# Designing a nanobody against a HIRAN protein

The surface this nanobody covers on its target, a HIRAN protein from Prolixibacteraceae, has two parts. One is a helical face where positively charged side chains sit beside nonpolar ones. The other is made of strands that offer hydrophobic side chains and backbone groups free to form hydrogen bonds.

Target sequence: MNRFDFIKRIFLSGAAALVAKHAGAGVPERTTEIYLNSPYIAGFKYYNGSELEKHLKKNDELTLQRQPENPHDYFAVEVFRKNQKLGYLPRTDNKIVARMMDQGVKVKARIRSIDPEAQPFKRVKIRVYSEIKTGKM

Starting nanobody sequence: DVQLVESGGGLVQPGGSLRLSCAASESIYRFNLMAWYRQGPGEQRELVAVIWSDGTAEYADSVKGRFTISRDNAKNMVYLLMSNLRPEDTAVYYCNRYSGEPWGQGTQVTVSS

The predicted pose of the binder on its target:
């Protein structure tokens, strides 16, 4: 199986699983957020963070994206606000999150605090959560 | 459906130890991870420890060096050995795989002087 055939099978398998997973979804499924950790954004000054800092607010939603091809950190997780990269999860705090994301766990993040007087690597603290389906609660 | 039963909780003094157990109705080696979570009164459920299918373990910062997660695939058991317990460790403890459902009833751990 060549690389393109493998990618096609992943897409088809994922689509089929998604359809089966939502076959009865007329009623909203309940989820619970499981708190994971509260790291600072690493690399903030080297990405769009310095230009975006004045637009960041507590509770802004952030998107996390796995970067397994990163040559320097196998567990790299990129942090975005909308379409703009703010940096990474720190290498010291990313392994659990990265491995959970690789297993298909939906992981979200929000800005917890912003301290413009702190050094860049301690300027933006975030809260990282996983979402897990529950019947209740 | 996988059924999960947590046990081993109780009332313990600060500095004490407890061993929590999680019995699963199916072979746990089939899950990419098993984890312990906890939820204190009025608090959000949080991750405590995770053990991956390759046997490696990771811990929340608040419990590193005090808690140990382990698994016994032959017995379909996951354990949490808790040492040097503190009042802030008081919570209902749950084990689960990453997909979440179903949750067990949990086991109450209360640390008080």
């Amino acid at each position: 199986m060549n690389r393109f055939d493998f990618i096609k099978r992943i897409f088809l398998s994922g689509a089929a699983a998604l359809v089966a997973k939502h076959a009865g979804a007329g009623v909203p499924e309940r989820t619970t957020e499981i708190y994971l950790n509260s790291p600072y954004i690493a690399g903030f000054k080297y990405y769009n963070g310095s230009e975006l800092e004045k637009h960041l607010k507590k509770n802004d939603e952030l998107t996390l994206q796995r970067q397994p091809e990163n040559p320097h950190d196998y567990f790299a997780v990129e942090v975005f606000r909308k379409n703009q990269k703010l940096g990474y999860l720190p290498r010291t705090d990313n392994k659990i999150v990265a491995r959970m994301m690789d297993q298909g766990v939906k992981v979200k993040a929000r800005i917890r605090s912003i301290d413009p007087e702190a050094q860049p690597f301690k300027r933006v603290k975030i809260r990282v959560y996983s979402e897990i389906k529950t019947g209740k609660m | 459906d996988v059924q999960l039963v947590e046990s081993g909780g109780g009332l313990v003094q600060p500095g004490g130890s407890l061993r929590l157990s999680c019995a699963a109705s199916e072979s746990i080696y089939r899950f990419n991870l098993m984890a312990w979570y906890r939820q204190g009164p009025g608090e959000q459920r949080e991750l405590v420890a995770v053990i991956w299918s390759d046997g490696t373990a990771e811990y929340a910062d608040s419990v590193k060096g005090r808690f140990t997660i382990s698994r016994d695939n032959a017995k379909n058991m996951v354990y949490l050995l808790m040492s040097n317990l503190r009042p802030e460790d008081t919570a209902v403890y749950y084990c689960n795989r990453y997909s979440g459902e179903p949750w067990g009833q949990g086991t109450q751990v209360t640390v008080s002087s």

All structures and binding effects here are predicted rather than measured, and they could be mistaken. Residues are numbered sequentially along each chain, not by an antibody scheme. Each mutant changes the nanobody and is compared with the running best, which at first is the starting design.

1. W52, in the binder's CDR2 loop, rests against R99 and M100 of the target's helix. What does W52L do? Predicted binding is far weaker, and the mutant has no reliable placement on the target. Leucine is still hydrophobic, but it probably cannot cover these long side chains as the broad tryptophan ring does.

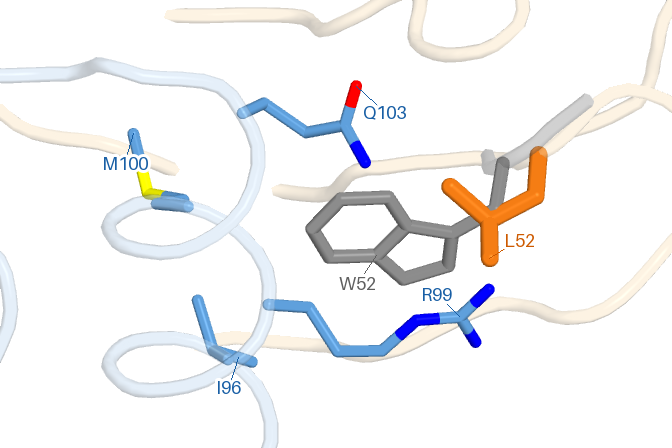
W52L is overlaid on the earlier pose, with the old side chain gray, the new one orange and target residues I96, R99, M100 and Q103 blue. The close-ups each come from a single predicted structure, whose polar contacts are dashed; the text counts only contacts that most of the models share.

2. How does W52Y fare, with another aromatic ring in the place beside target R99 and M100? Computed binding goes down sharply, and the pose is again uncertain. Aromatic character alone seems insufficient, which suggests that the size and shape of tryptophan's double ring matter.

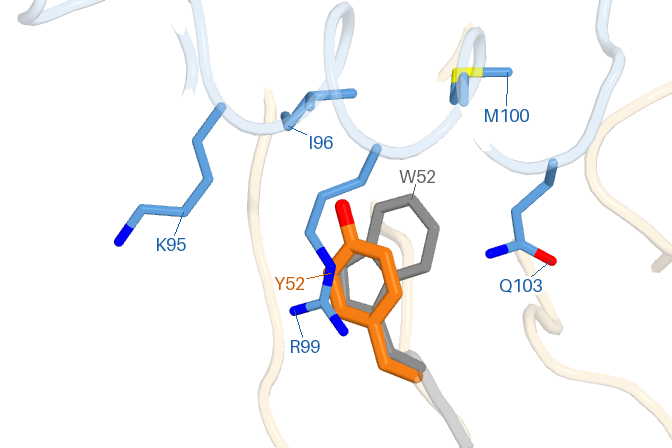
W52Y is shown on the earlier pose with target K95, I96, R99, M100 and Q103.

3. In CDR1, N32 lies against target Q103 and hydrogen bonds to it. What follows from N32I? The change is predicted to weaken binding greatly, leaving no trustworthy contacts to inspect. A branched, wholly nonpolar side chain may be a poor neighbor for the glutamine's polar amide.

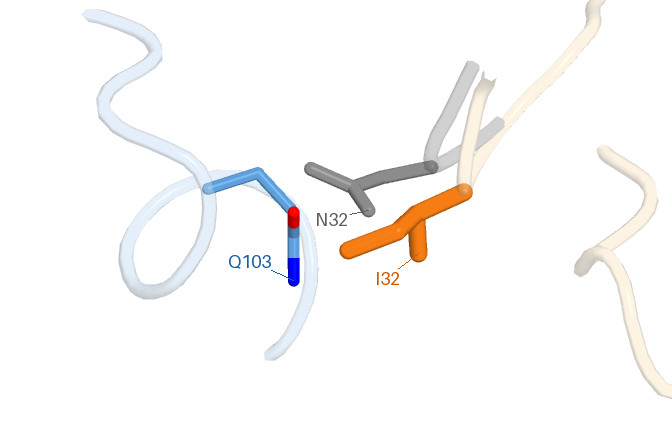
N32I appears on the earlier pose beside target Q103.

4. The hydroxyl of T56, in CDR2, hydrogen bonds to target R99. Which way does T56F move the prediction? Computed binding goes far down, with no settled pose. Phenylalanine removes the hydroxyl and adds a bulky ring, and either could upset the fit around the arginine.

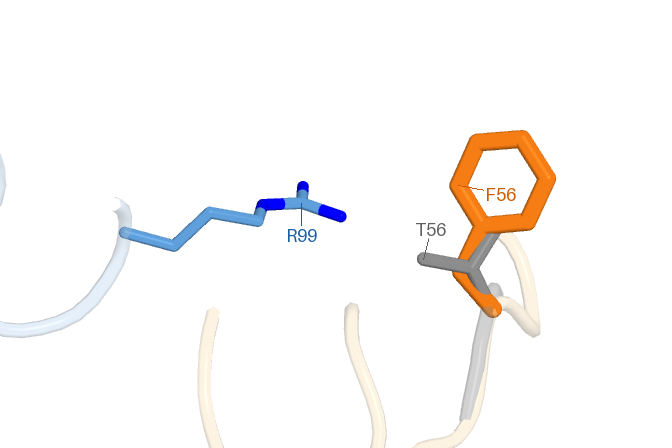
T56F is overlaid on the earlier pose next to target R99.

5. While W52 covers target R99 and M100, E101 in CDR3 lies along target K133, T134 and G135, hydrogen bonding to the backbone of the last two. What happens with W52E and E101T together? Predicted binding is weaker, and the mutant cannot be placed with confidence. Losing the tryptophan is a plausible cause, although the two changes cannot be separated.

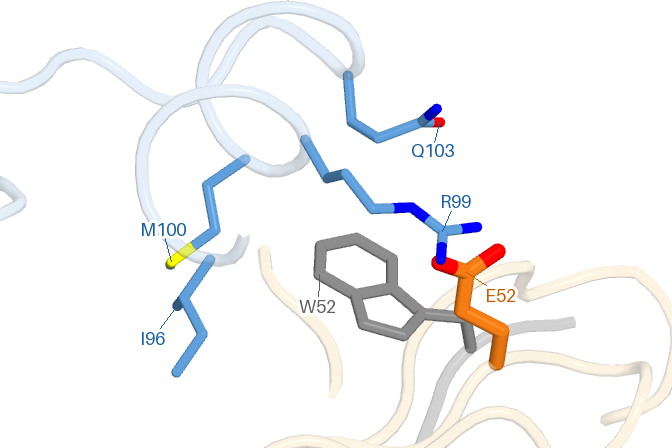
W52E is shown on the earlier pose with target I96, R99, M100 and Q103.

6. What about W52V, which puts a short, branched side chain where the ring meets target R99 and M100? This change is predicted to weaken binding by a wide margin, and no dependable pose emerges. Like leucine, valine probably offers too little surface to the helix.

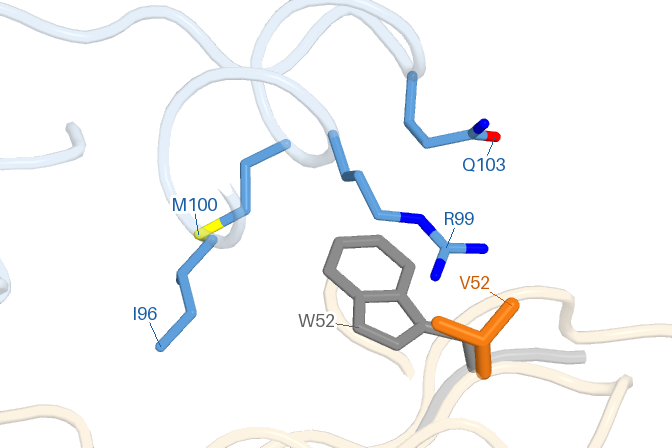
W52V appears on the earlier pose among target I96, R99, M100 and Q103.

7. S99, in CDR3, only grazes target I132 and K133. What does the extra methyl group of S99T do? Predicted binding is essentially unchanged, and the starting design remains the running best. T99 makes no lasting contact, so the position seems to contribute little. Elsewhere, binder Y37 loses its packing with target I132, T56 its hydrogen bond to target R99, and E58 its salt bridge to target K95, with no evident net cost.

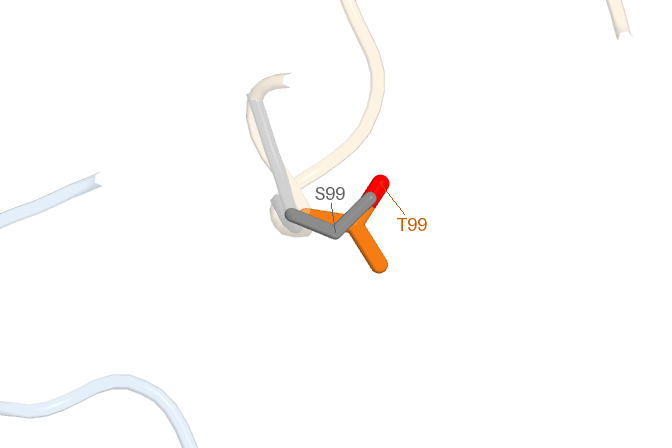
S99T is shown with no target residue near enough to draw.

8. D54, in CDR2, forms a salt bridge with target R99, and E101 hydrogen bonds to the backbone of target T134 and G135. How does a mutant with D54L and E101A behave? Computed binding goes down steeply, and its position on the target is uncertain. Neither nonpolar replacement can make those polar contacts, so either loss, or both, could be responsible.

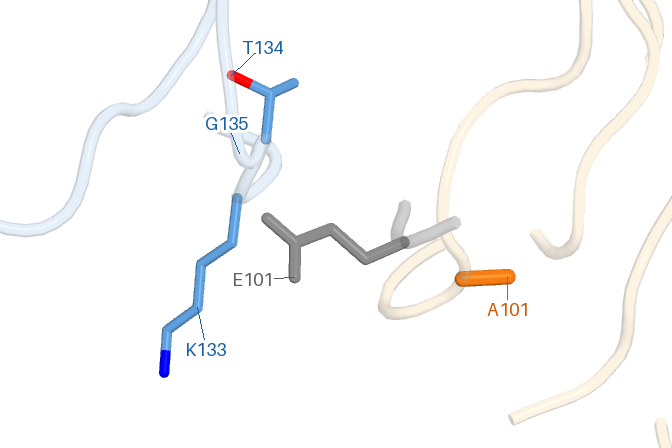
E101A is overlaid on the earlier pose with target K133, T134 and G135.

9. What does T56S do to a design in which the threonine hydrogen bonds to target R99? Predicted binding is stronger, and this mutant becomes the running best. S56 keeps the hydrogen bond, while binder Y37 loses its packing against target I132. The contacts do not explain the gain, though a hydroxyl with less bulk around it may fit more easily.

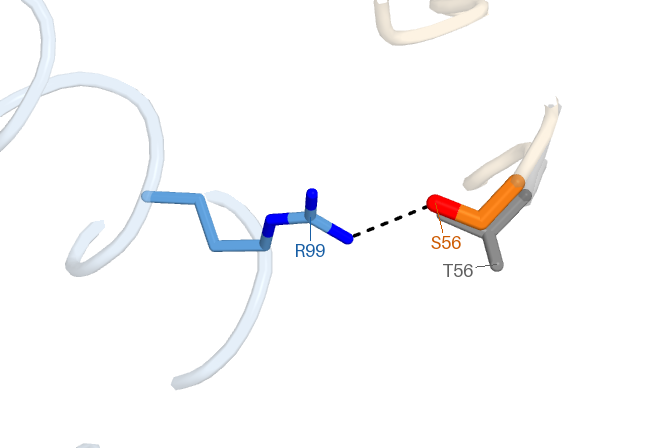
T56S is shown beside target R99.

10. In the running best, S56 bonds to target R99, and Y98 in CDR3 leans on target G104 and V105. What comes of pairing S56T with Y98F? The pair is predicted to weaken binding greatly and yields no reliable pose. Restoring threonine presumably gives back the earlier gain, and removing the tyrosine's hydroxyl may add to the cost.

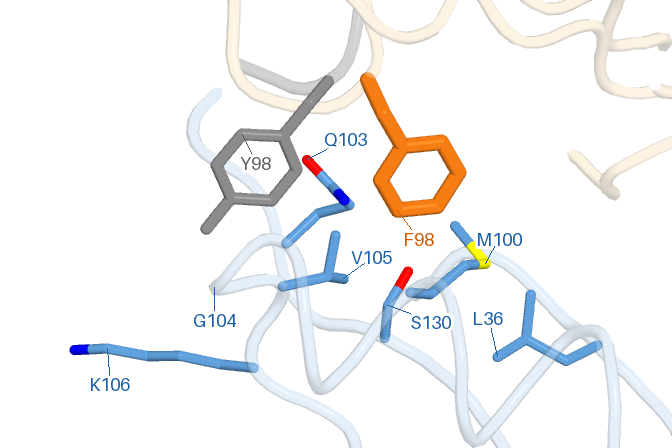
Y98F appears on the earlier pose with target residues including M100, Q103, G104 and V105.

11. How does D54M alone affect the design, given the aspartate's salt bridge with target R99? Predicted binding is much weaker, with no clear placement. As a single change, it supports the inference that a short, negatively charged side chain is valuable opposite this arginine.

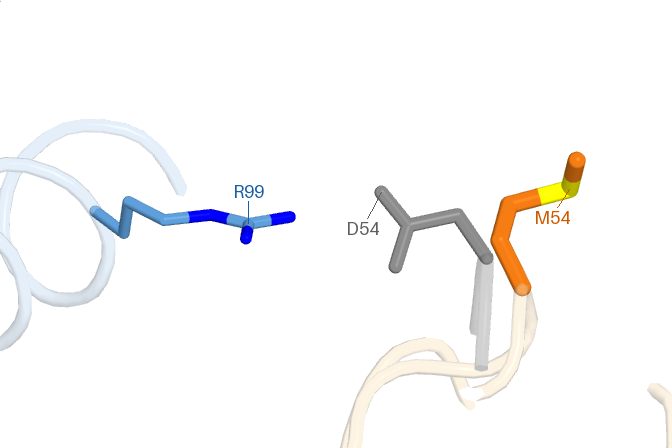
D54M is overlaid on the earlier pose beside target R99.

12. N32 hydrogen bonds to target Q103, whereas P102 in CDR3 has no stable contact with the target. What is the effect of N32S with P102E? Computed binding goes a long way down, and the pose is unresolved. Serine may be too short to lie against the glutamine, or losing proline may loosen the loop.

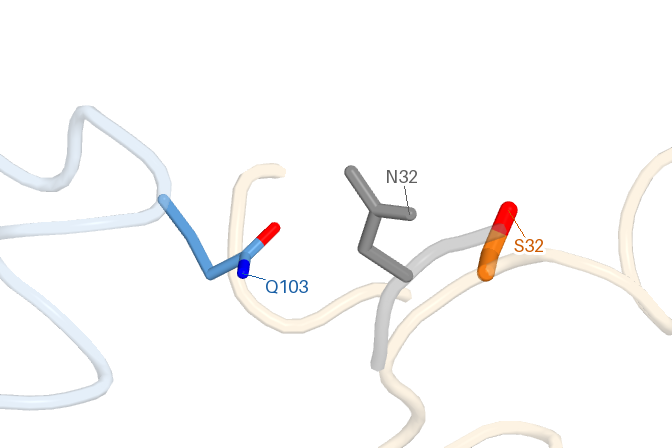
N32S is shown on the earlier pose with target Q103.

13. E58, in CDR2, touches target K95 and I96 and forms a salt bridge with the lysine, while Y98 rests on target G104 and V105. Where do E58I and Y98R lead? Predicted binding is far weaker, with no dependable structure to read. Removing a negative charge and adding a positive one may suit this lysine- and arginine-bearing surface poorly, but neither change is tested alone.

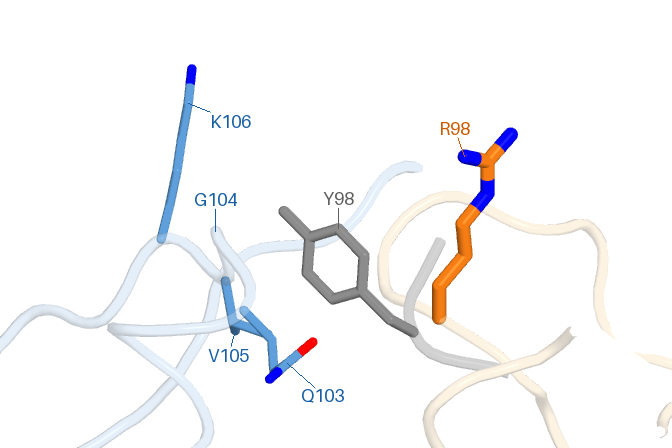
Y98R appears on the earlier pose with target Q103, G104, V105 and K106.

14. What happens when S99Y puts a large ring where serine brushes target I132 and K133? Computed binding goes down. The binder shifts, and Y99 only skims target I132. The added bulk seems to disturb the fit without supplying useful packing.

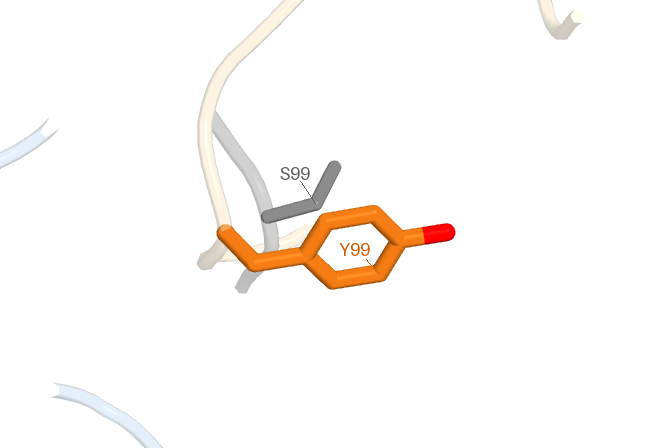
S99Y is shown with the old binder laid onto the new pose and no target residue near enough to draw.

15. N32 still bonds to target Q103, and Y98 still lies on target G104 and V105. How do N32K and Y98N fare together? They are predicted to strengthen binding, and both join S56 in the running best. In a shifted pose, K32 lies against target Q103 without the hydrogen bond, so that bond is not indispensable. N98 touches target V105 and I132. Its smaller size may let CDR3 settle toward the strand, but the credit belongs to the pair.

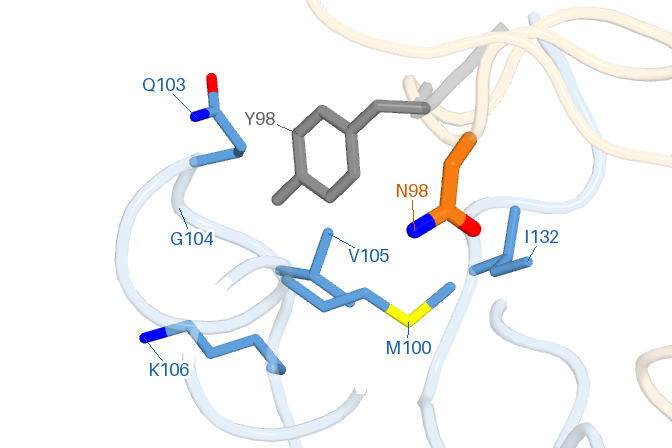
Y98N is shown with target M100, Q103, G104, V105, K106 and I132.

16. L33, in CDR1, makes no consistent contact with the target. What does L33F do? Computed binding goes up, and the change is carried into the running best. The pose shifts as F33 packs against target Q103 and V105. Binder N98 now touches target K133, and both N98 and the backbone of binder G100 hydrogen bond to that lysine's backbone. These gains apparently outweigh the packing lost between binder V50 and target I96, and between binder W103 and target I132.

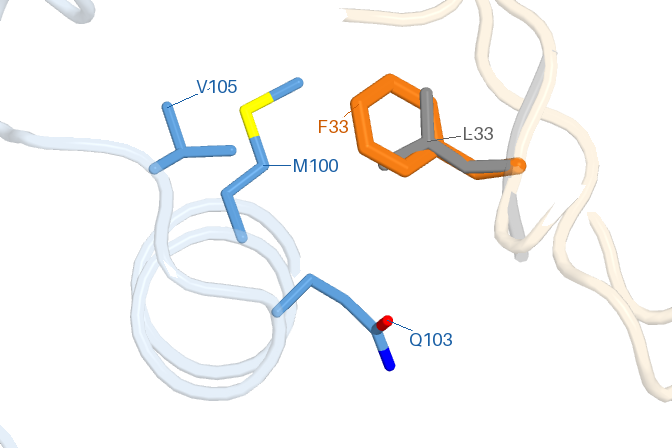
L33F is shown with target M100, Q103 and V105, the old binder laid onto the new pose.

17. F33 covers target Q103 and V105, and N96 in CDR3 lightly brushes target I132, K133 and T134. What results from F33D with N96H? Predicted binding is weaker. D33 touches and hydrogen bonds to target Q103, and H96 packs against target I132. However, position 33 no longer reaches target V105, and binder N98 loses its hold on target K133. The new contacts probably fail to repay those losses.

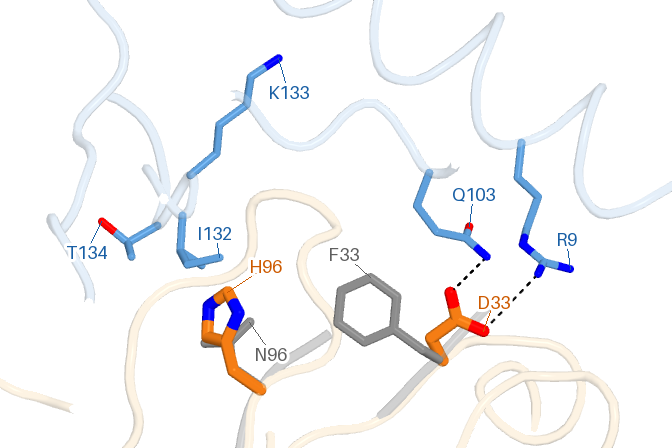
F33D and N96H are shown with target R9, Q103, I132, K133 and T134, the old binder laid onto the new pose.

18. G100, in CDR3, pairs its backbone with that of target K133 and G135, while F33 sits on target Q103 and V105. What do F33V and G100H do together? Computed binding goes down heavily, and no reliable pose is found. Valine may fall short of the patch that phenylalanine covers, and histidine may hinder the close backbone approach that glycine allows. Their separate effects are unknown.

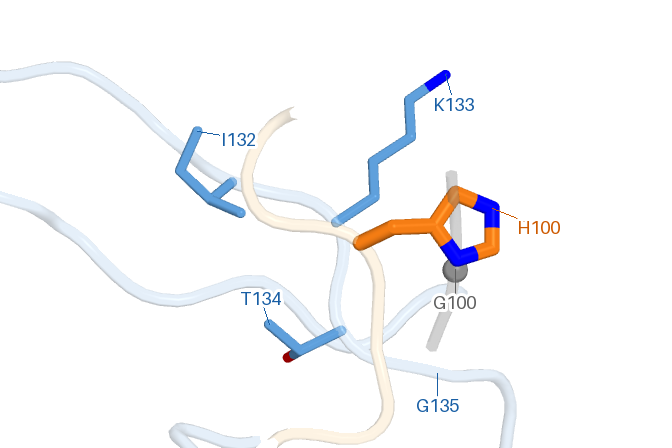
G100H is overlaid on the earlier pose with target I132, K133, T134 and G135.

The best design overall is mutant 16, which carries N32K, L33F, T56S and Y98N. Its predicted binding is far stronger than that of the starting design, and its interface is modelled with confidence.

Final nanobody sequence: DVQLVESGGGLVQPGGSLRLSCAASESIYRFKFMAWYRQGPGEQRELVAVIWSDGSAEYADSVKGRFTISRDNAKNMVYLLMSNLRPEDTAVYYCNRNSGEPWGQGTQVTVSS

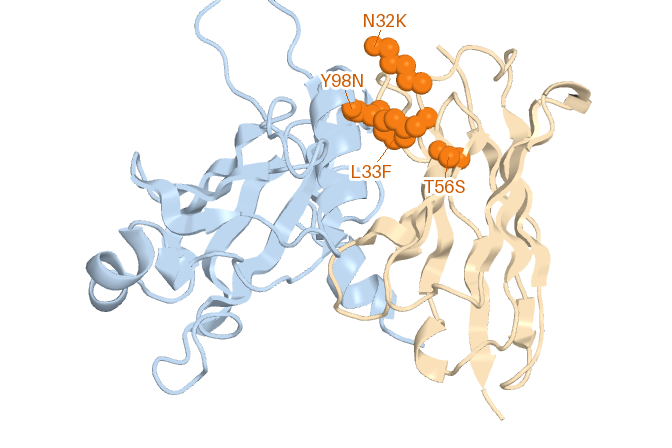
The whole final complex has the target in pale blue, the binder in pale orange and the side chains that differ from the start as orange spheres.

On the target's helix, the predictions favor a close fit around R99: tryptophan at binder position 52 for broad packing, aspartate at 54 for a salt bridge and serine at 56 for a compact hydrogen bond. Binder E58 pairs with target K95, and phenylalanine at 33 extends the packing to target Q103 and V105.

Along the strands, the favored design relies on backbone hydrogen bonds and hydrophobic packing. Framework residues R45 and L47 pair with the backbone of target Y35, while binder Y37 and W103 cover target I34, although none of these positions is varied. In CDR3, a small polar asparagine at 98 and glycine at 100 hold the backbone of target K133. The evidence for N98 comes only in combination with K32.

The predictions argue against replacing binder W52, removing the charge of D54, or placing a large ring at 56 or 99. Less certainly, because the changes come in pairs, they also argue against shrinking F33 or giving G100 a bulky side chain.